# Side-chain swaps in a minibinder against a Salinisphaera SinR family protein

The target was a SinR family protein from Salinisphaera.

Target sequence: MKNRFILVVDDATKEQRDEITQFFQEQQTGYWHWFKDTWLITDISQRWNSVSLRDAIQRLIPGVNTLILKVESGTDWAAFGRKEQFEWLHKTWND

Starting binder sequence: SPARFPYSAAQLRALGFSERQVRILQEEDPAIAARIADFVKKHPEQAFAFFGGGPPEDDDEEPLAMFLRLLRSGKIKLPN

Predicted structure:
Amino acid sequence: MKNRFILVVDDATKEQRDEITQFFQEQQTGYWHWFKDTWLITDISQRWNSVSLRDAIQRLIPGVNTLILKVESGTDWAAFGRKEQFEWLHKTWND
Amino acid sequence: SPARFPYSAAQLRALGFSERQVRILQEEDPAIAARIADFVKKHPEQAFAFFGGGPPEDDDEEPLAMFLRLLRSGKIKLPN
């Protein structure tokens, strides 16, 4: 029932990355941000598609190269890192 | 609820808060911290979606700390 997105930015500043994270908190959107330039987003209210999310991000950080991928429900994933980084993927991304 | 925070550190850990998050709540205004703990108790999966997904760097703001800052400033409200 929810949309899942991967957001990747290229050469964003720390301030711009912080603005993205704050934006998702202000929108009360579940997010995963353990990699510097990457967010995984759970859009429970289905308020965005790839285009509208890209447009929202571009309004926030104009001119920063941005990629949005919508991920279908049930798509598998694999990750390497610390156990705490995987917990959100298991509990929030997968449900 | 105004002057006394009703949760021990052990109770907060049992609710799923990390040790870092427990320290953040212990240093927060007790009334606000109680609202966060009550929210987590009532809606544990939704709360984890908001607090459990980062940060990537040691000097980045912890997600719960950012949430508390936005809540105090009125930029966000706790979901029902």

All structures and outcomes described here are unverified predictions from a structural model, not measurements.

## Met66 to Tyr and Ile76 to Phe

The mutant with binder Met66 swapped to Tyr and Ile76 to Phe was predicted to perform far worse than the starting design. Met66, in the binder's fifth helix, had rested against target Thr21, Gln22 and Gln25, and loop residue Ile76 against target Glu26. The mutant could not be placed reliably, possibly because one or both rigid rings were too bulky for this helical surface. The starting sequence remained the working design.

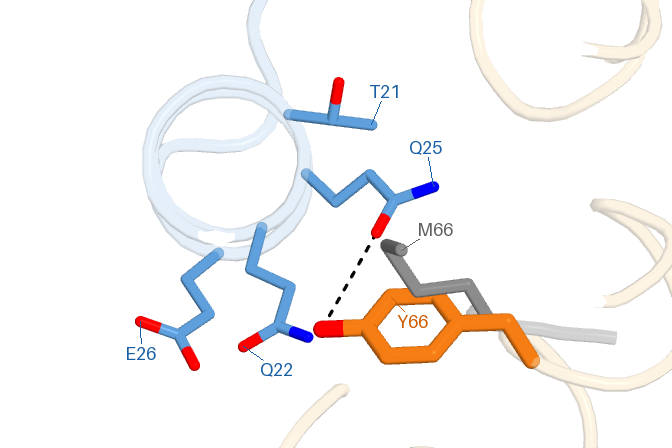
Binder Met66 to Tyr near target Thr21, Gln22, Gln25 and Glu26, with the old side chain gray, the new one orange and target residues blue. Throughout, dashed lines are the polar contacts of just the one model drawn; the text follows the consensus of the predictions, so the two can differ.

## Pro56 to Val and Met66 to Tyr

The Pro56 to Val, Met66 to Tyr mutant was predicted to engage the target far less strongly than the working design. Binder Pro56 had lain along the target loop from His33 to Lys36, and valine would remove its backbone restraint. Again no dependable binding mode emerged. Tyr66 was common to both mutants, which made it a suspect without isolating it.

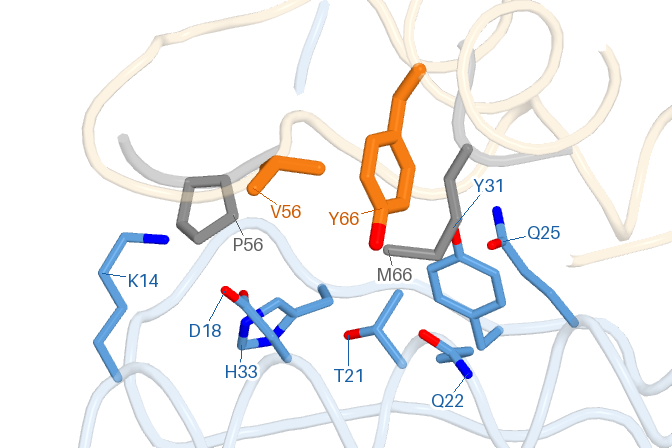
Binder Pro56 to Val and Met66 to Tyr, with target Lys14, Asp18, Thr21, Gln22, Gln25, Tyr31 and His33.

## Phe50 to Lys and Arg69 to Gln

Swapping Phe50 to Lys and Arg69 to Gln probably caused a large loss in predicted affinity. Phe50, in the binder's fourth helix, had covered target Gln28 and Thr29, whereas binder Arg69 only grazed target Gln22. The complex became uncertain. Replacing a packed ring with a charged chain was a plausible cause, although the swaps were not separated here.

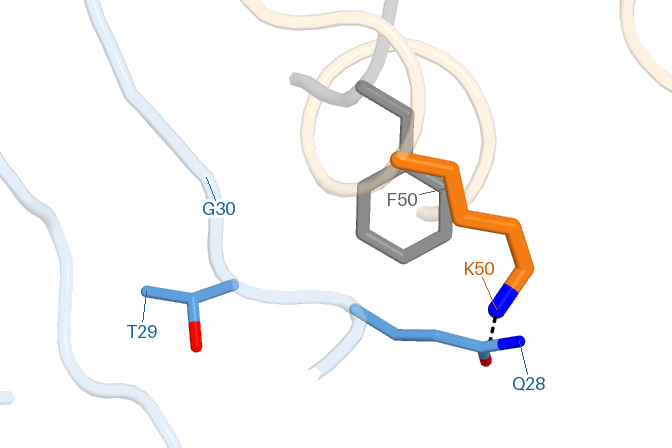
Binder Phe50 to Lys, with target Gln28, Thr29 and Gly30.

## Gly52 to Ile

The Gly52 to Ile mutant was predicted to perform on par with the working design and was not kept. Binder Gly52 had brushed target Trp34 and Trp88, but isoleucine found no lasting contact. Hydrogen bonds from binder Ala49 to target Trp88 and binder Gly53 to target His33 disappeared. Meanwhile, binder Ala49 settled against target Tyr31, and binder Glu57 reached target Arg17 and Lys36. These changes apparently offset each other.

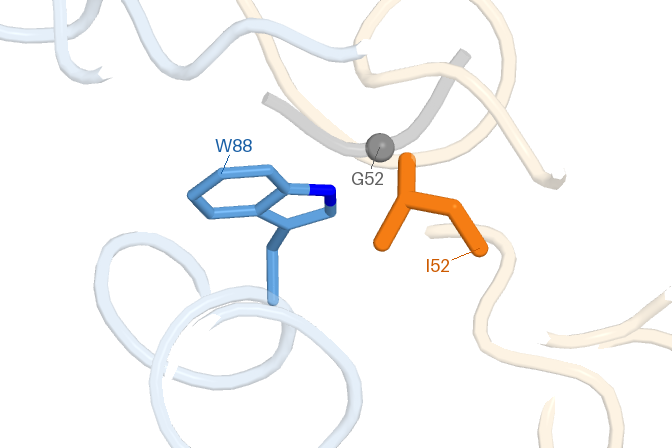
Binder Gly52 to Ile, with target Trp88.

## Leu70 to Asn and Lys77 to Asn

With Leu70 and Lys77 both swapped to Asn, the binder was predicted to engage the target far less strongly than the working design. Binder Leu70 had leaned on target Gln22, and the backbone of binder Lys77 had hydrogen-bonded to target Gln28. The mutant had no trustworthy placement. Asparagine offers little nonpolar surface and is a poor helix former, which may have mattered at position 70.

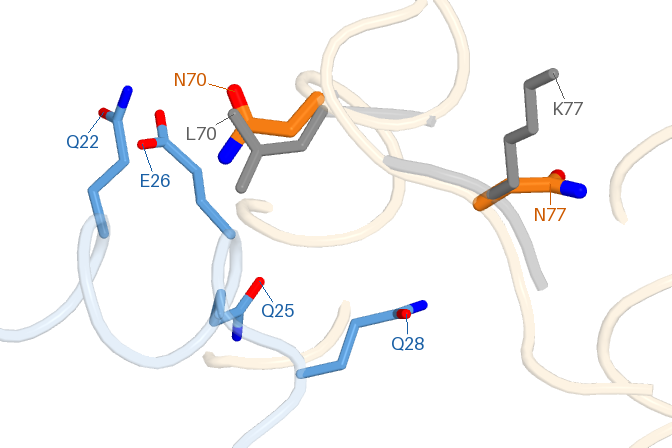
Binder Leu70 to Asn and Lys77 to Asn, laid onto the earlier design's pose, with target Gln22, Gln25, Glu26 and Gln28.

## Phe67 to Tyr and Ile76 to Val

Swapping Phe67 to Tyr and Ile76 to Val probably brought a gain in predicted affinity. Binder Tyr67 preserved the packing and backbone hydrogen bond to target Gln25, while adding a hydroxyl suited to polar surroundings. The smaller Val76 still touched target Glu26, now joined by binder Lys75. Neither swap could be credited alone, and both entered the working design.

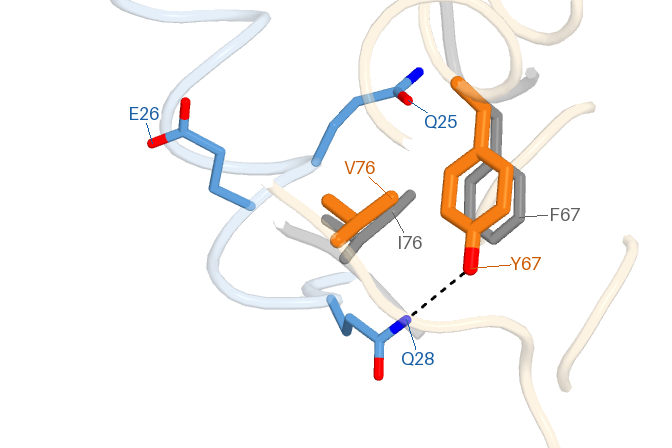
Binder Phe67 to Tyr and Ile76 to Val, with target Gln25, Glu26 and Gln28.

## Gly53 to Pro and Leu70 to Asn

The Gly53 to Pro, Leu70 to Asn mutant was predicted to perform worse than the working design. Binder Pro53 kept the backbone hydrogen bond with target His33 and added packing against target Trp32, Trp34 and Trp88. Binder Asn70 hydrogen-bonded to target Gln22 but gave up leucine's contact with Gln25, and binder Lys75 left target Glu26. Further contacts formed elsewhere, so loop strain or poorer packing at position 70 may have outweighed the additions.

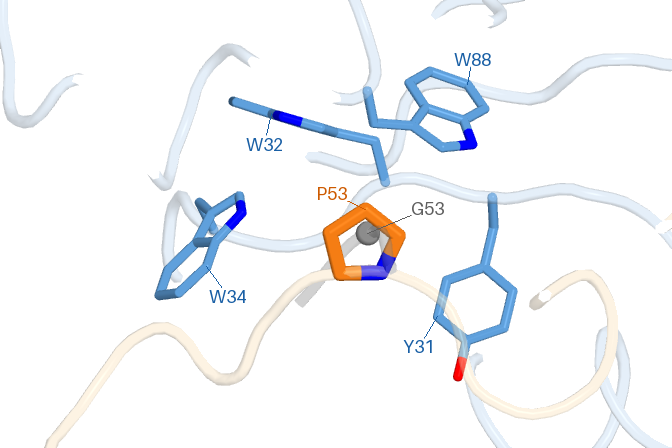
Binder Gly53 to Pro, with target Tyr31, Trp32, Trp34 and Trp88.

## Gly52 to Gln and Lys77 to Tyr

The Gly52 to Gln, Lys77 to Tyr mutant was predicted to engage the target less strongly than the working design. Like glycine, binder Gln52 only skimmed target Trp34 and Trp88. Binder Tyr77 lost the backbone hydrogen bond to target Gln28, and binder Lys75 slipped off target Glu26, suggesting a displaced C-terminal loop.

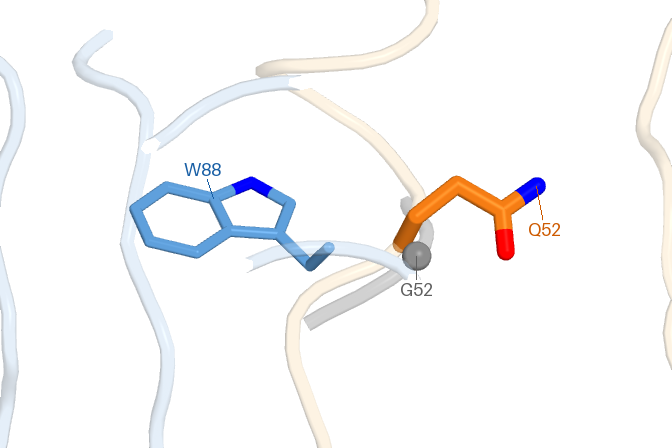
Binder Gly52 to Gln, with target Trp88.

## Pro44 to Tyr and Phe48 to Glu

Swapping Pro44 to Tyr and Phe48 to Glu probably lowered the predicted affinity. In the binder's fourth helix, Phe48 had nestled against target Glu87, Trp88 and Lys91; Glu48 instead met target Ile44. Binder Tyr44 made only a glancing new contact with target Lys91, and binder Tyr67 lost its backbone bond to target Gln25. A carboxylate was probably a poor substitute for a ring beside tryptophan and another acid.

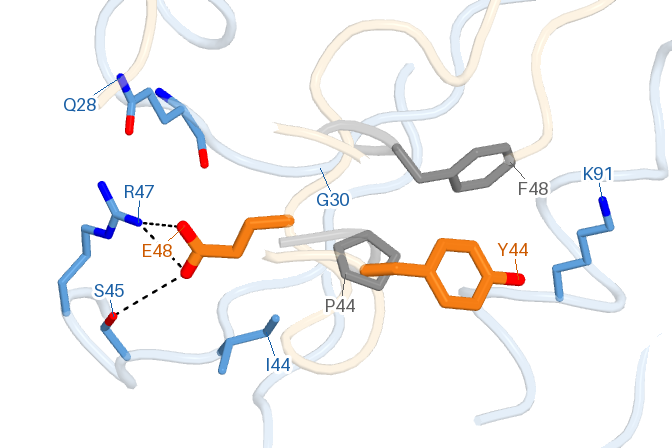
Binder Pro44 to Tyr and Phe48 to Glu, with the old binder laid onto the new pose and target Gln28, Gly30, Ile44, Ser45, Arg47 and Lys91 drawn.

## Gly53 to Tyr and Arg69 to Gln

The Gly53 to Tyr, Arg69 to Gln mutant was predicted to perform far worse than the working design. Binder Gly53 had paired backbone to backbone with target His33, an approach that a large ring might obstruct. No reliable complex was obtained, and binder Gln69 could not be excluded as a cause despite arginine's marginal contact with target Gln22.

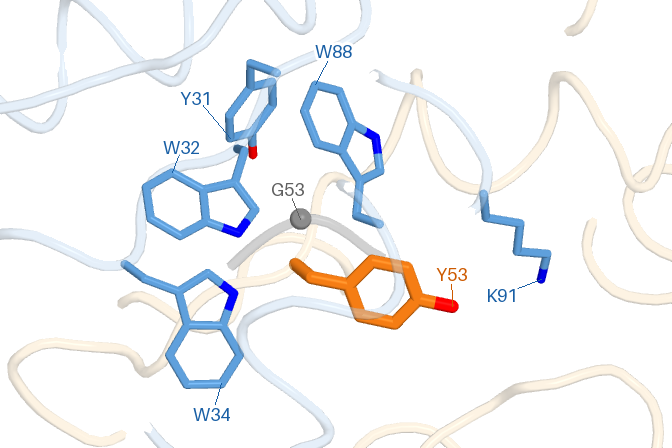
Binder Gly53 to Tyr, with target Tyr31, Trp32, Trp34, Trp88 and Lys91.

## Pro55 to Arg and Glu57 to Asp

The Pro55 to Arg, Glu57 to Asp mutant was predicted to engage the target far more strongly than the working design. Binder Pro55 had scarcely met target His33 and Trp34, whereas Arg55 formed a backbone hydrogen bond with His33, plausibly using the amide hydrogen that proline lacks. Binder Gly53 gained a backbone bond to target Trp34, although binder Lys75 left target Glu26. Neither acid at binder position 57 held a steady target contact. Both swaps were carried forward.

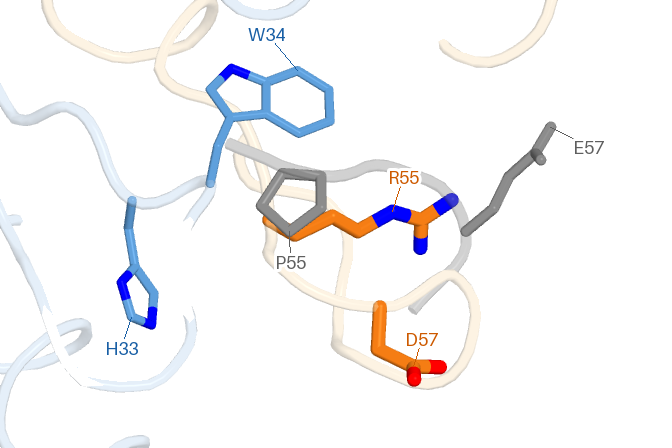
Binder Pro55 to Arg and Glu57 to Asp, with target His33 and Trp34.

## Phe50 to Leu and Val76 to Ala

Swapping Phe50 to Leu and Val76 to Ala probably made no real difference to predicted affinity, and neither swap was kept. Binder Leu50 still covered target Gln28 and Thr29, suggesting that aromaticity was unnecessary there. Binder Ala76 no longer reached target Glu26, a contact that appeared dispensable.

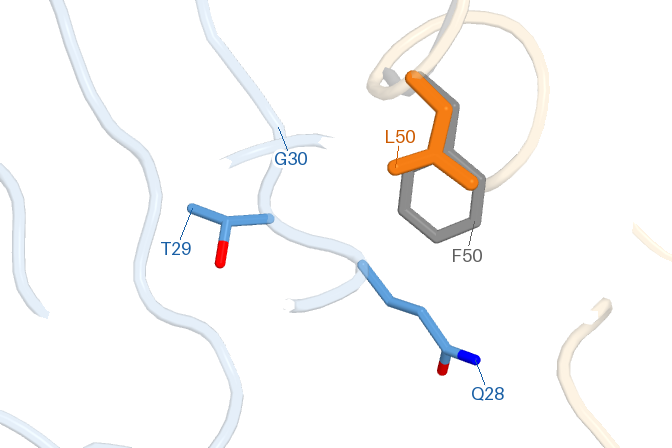
Binder Phe50 to Leu, with target Gln28, Thr29 and Gly30.

## Gly53 to Met and Leu70 to Tyr

The Gly53 to Met, Leu70 to Tyr mutant was predicted to perform far worse than the working design. Binder Gly53 had bonded through its backbone to target His33 and Trp34, and binder Leu70 had sat against target Gln22 and Gln25. The enlarged side chains left the placement unresolved, possibly through crowding at either site.

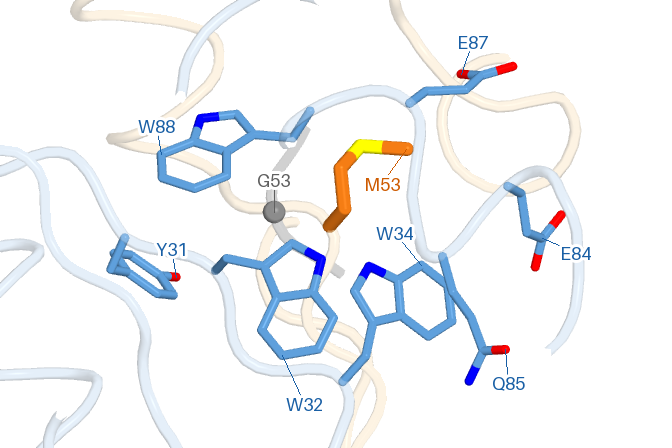
Binder Gly53 to Met, with target Tyr31, Trp32, Trp34, Glu84, Gln85, Glu87 and Trp88.

## Phe50 to Lys

The Phe50 to Lys mutant was predicted to engage the target less strongly than the working design. Binder Lys50 hydrogen-bonded to target Gln28 but surrendered the packing on Gln28 and Thr29, and binder Tyr67 lost its backbone bond to target Gln25. Given the tolerance for leucine, this single swap suggested that nonpolar coverage mattered more here than a hydrogen bond.

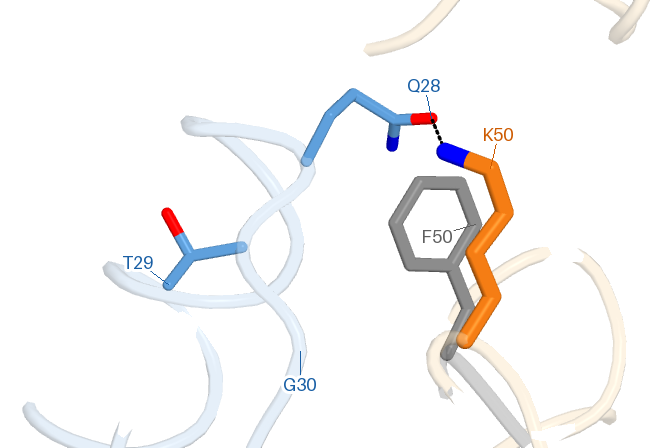
Binder Phe50 to Lys, with target Gln28, Thr29 and Gly30.

## Arg55 to Lys

Swapping Arg55 to Lys probably raised the predicted affinity, and this mutant became the working design. Both binder residues were positively charged and made the same backbone hydrogen bond with target His33. The contacts did not explain the gain.

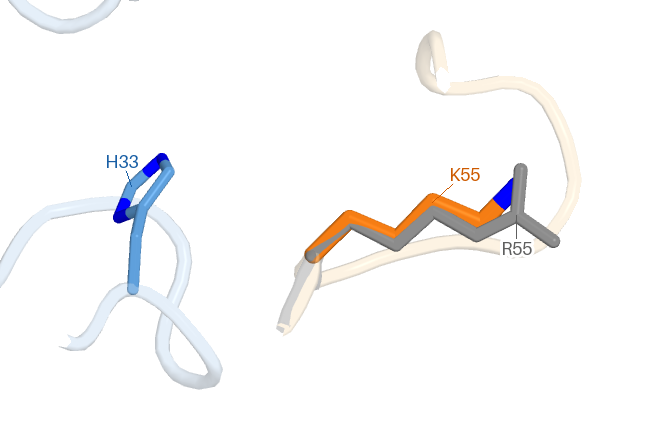
Binder Arg55 to Lys, with target His33.

## Phe50 to Gln and Pro63 to Gln

The Phe50 to Gln, Pro63 to Gln mutant was predicted to perform far worse than the working design. Binder Gln50 only grazed the target patch around Gln28 and Thr29. Binder Gln63 retained proline's backbone bond to target Gln25, touched Thr21 and hydrogen-bonded to Tyr31. However, binder Pro56 left target Phe35, binder Tyr67 lost a hydrogen bond it had by then acquired to target Gln28, and the salt bridge with target Lys14 passed from binder Asp60 to Glu62, near the like-charged target Asp18. The new contacts apparently did not compensate.

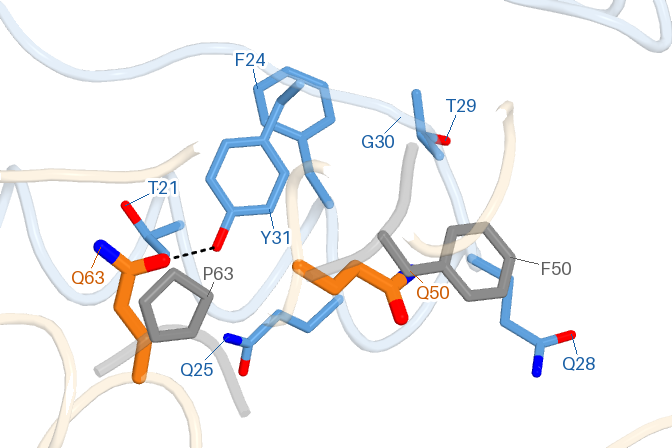
Binder Phe50 to Gln and Pro63 to Gln, with target Thr21, Phe24, Gln25, Gln28, Thr29, Gly30 and Tyr31.

## Lys55 to Pro and Lys75 to Arg

The Lys55 to Pro, Lys75 to Arg mutant was predicted to engage the target far less strongly than the working design. Binder Arg75 turned marginal contacts into a hydrogen bond with target Gln22 and a salt bridge with Glu26. Restoring proline removed the backbone bond to target His33, while binder Phe48 left target Glu87 and binder Ala49 lost its bond to target Trp88. This fitted a role for the backbone amide at position 55, without isolating it.

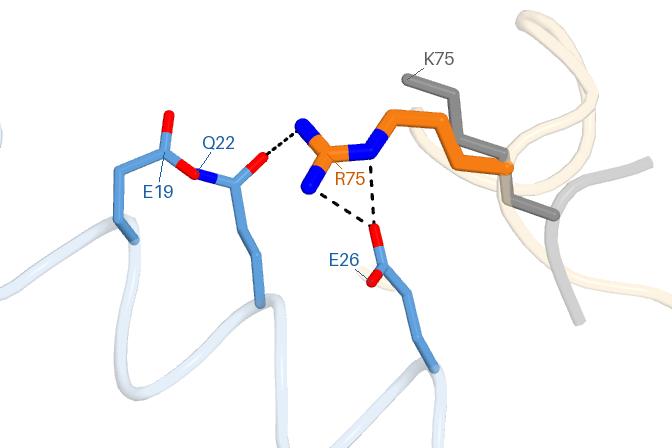
Binder Lys75 to Arg, with target Glu19, Gln22 and Glu26.

## Tyr67 to Ile

Swapping Tyr67 to Ile probably caused a large loss in predicted affinity. Binder Ile67 kept the backbone bond to target Gln25 but lost both the packing on that residue and the hydrogen bond to Gln28. A new contact between binder Leu70 and target Glu26 did not make up for this. The site appeared to need a ring's reach and flat face.

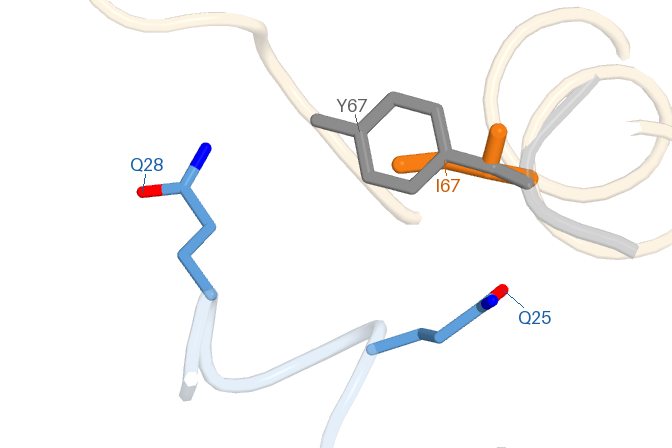
Binder Tyr67 to Ile, with target Gln25 and Gln28.

## Asp57 to Glu

The Asp57 to Glu mutant was predicted to perform far worse than the working design. Binder Asp57 had no steady target contact, whereas Glu57 formed a salt bridge with target Arg82; binder Tyr67 lost its hydrogen bond to target Gln28. The longer acid may have shifted the loop, but the contacts did not fully explain the loss. The result suggested that Asp57 had contributed to the earlier gain alongside Arg55.

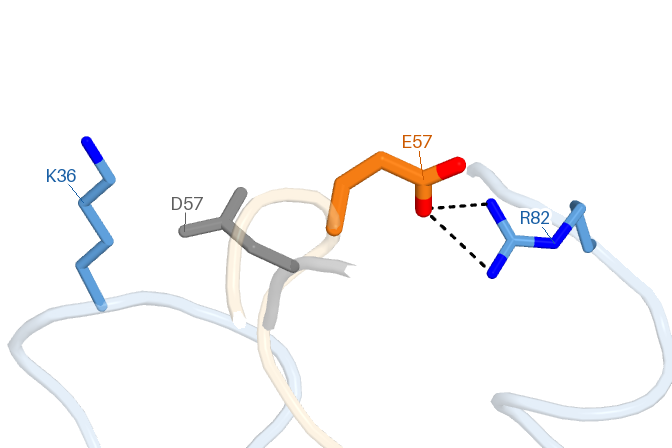
Binder Asp57 to Glu, with target Lys36 and Arg82.

## Final design and the target's preferences

The best design carried Pro55 to Lys, Glu57 to Asp, Phe67 to Tyr and Ile76 to Val. It was predicted to bind far better than the starting design, with a confidently modelled interface.

Final binder sequence: SPARFPYSAAQLRALGFSERQVRILQEEDPAIAARIADFVKKHPEQAFAFFGGGKPDDDDEEPLAMYLRLLRSGKVKLPN

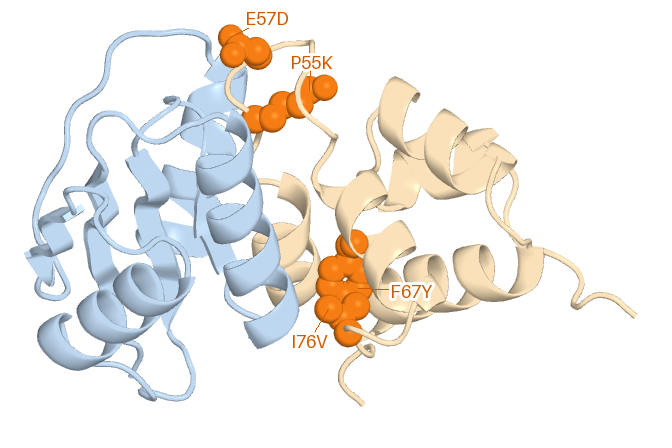
The final complex, with the target pale blue, the binder pale orange and side chains that differ from the start as orange spheres.

The predictions favored a binder loop running closely along target His33 to Lys36, with Gly53 and Lys55 supplying backbone hydrogen bonds and Pro56 supplying packing. Aspartate was preferred to glutamate at binder position 57, and binder Asp60 paired with target Lys14.

On the binder's helices, they favored Phe48 against target Glu87, Trp88 and Lys91, a nonpolar Phe or Leu at position 50 over target Gln28 and Thr29, and Tyr67 spanning target Gln25 and Gln28. Binder Met66 and Leu70 covered the target helix around Gln22, and the backbone of binder Lys77 held target Gln28.

The predictions disfavored polar residues at binder position 50, isoleucine at 67 and, with less certainty because the swaps were paired, any side chain at 53, proline at 55, an acid at 48, tyrosine at 66, and asparagine or tyrosine at 70. Added salt bridges and side-chain hydrogen bonds did not improve predicted binding when existing packing or hydrogen bonds were lost with them.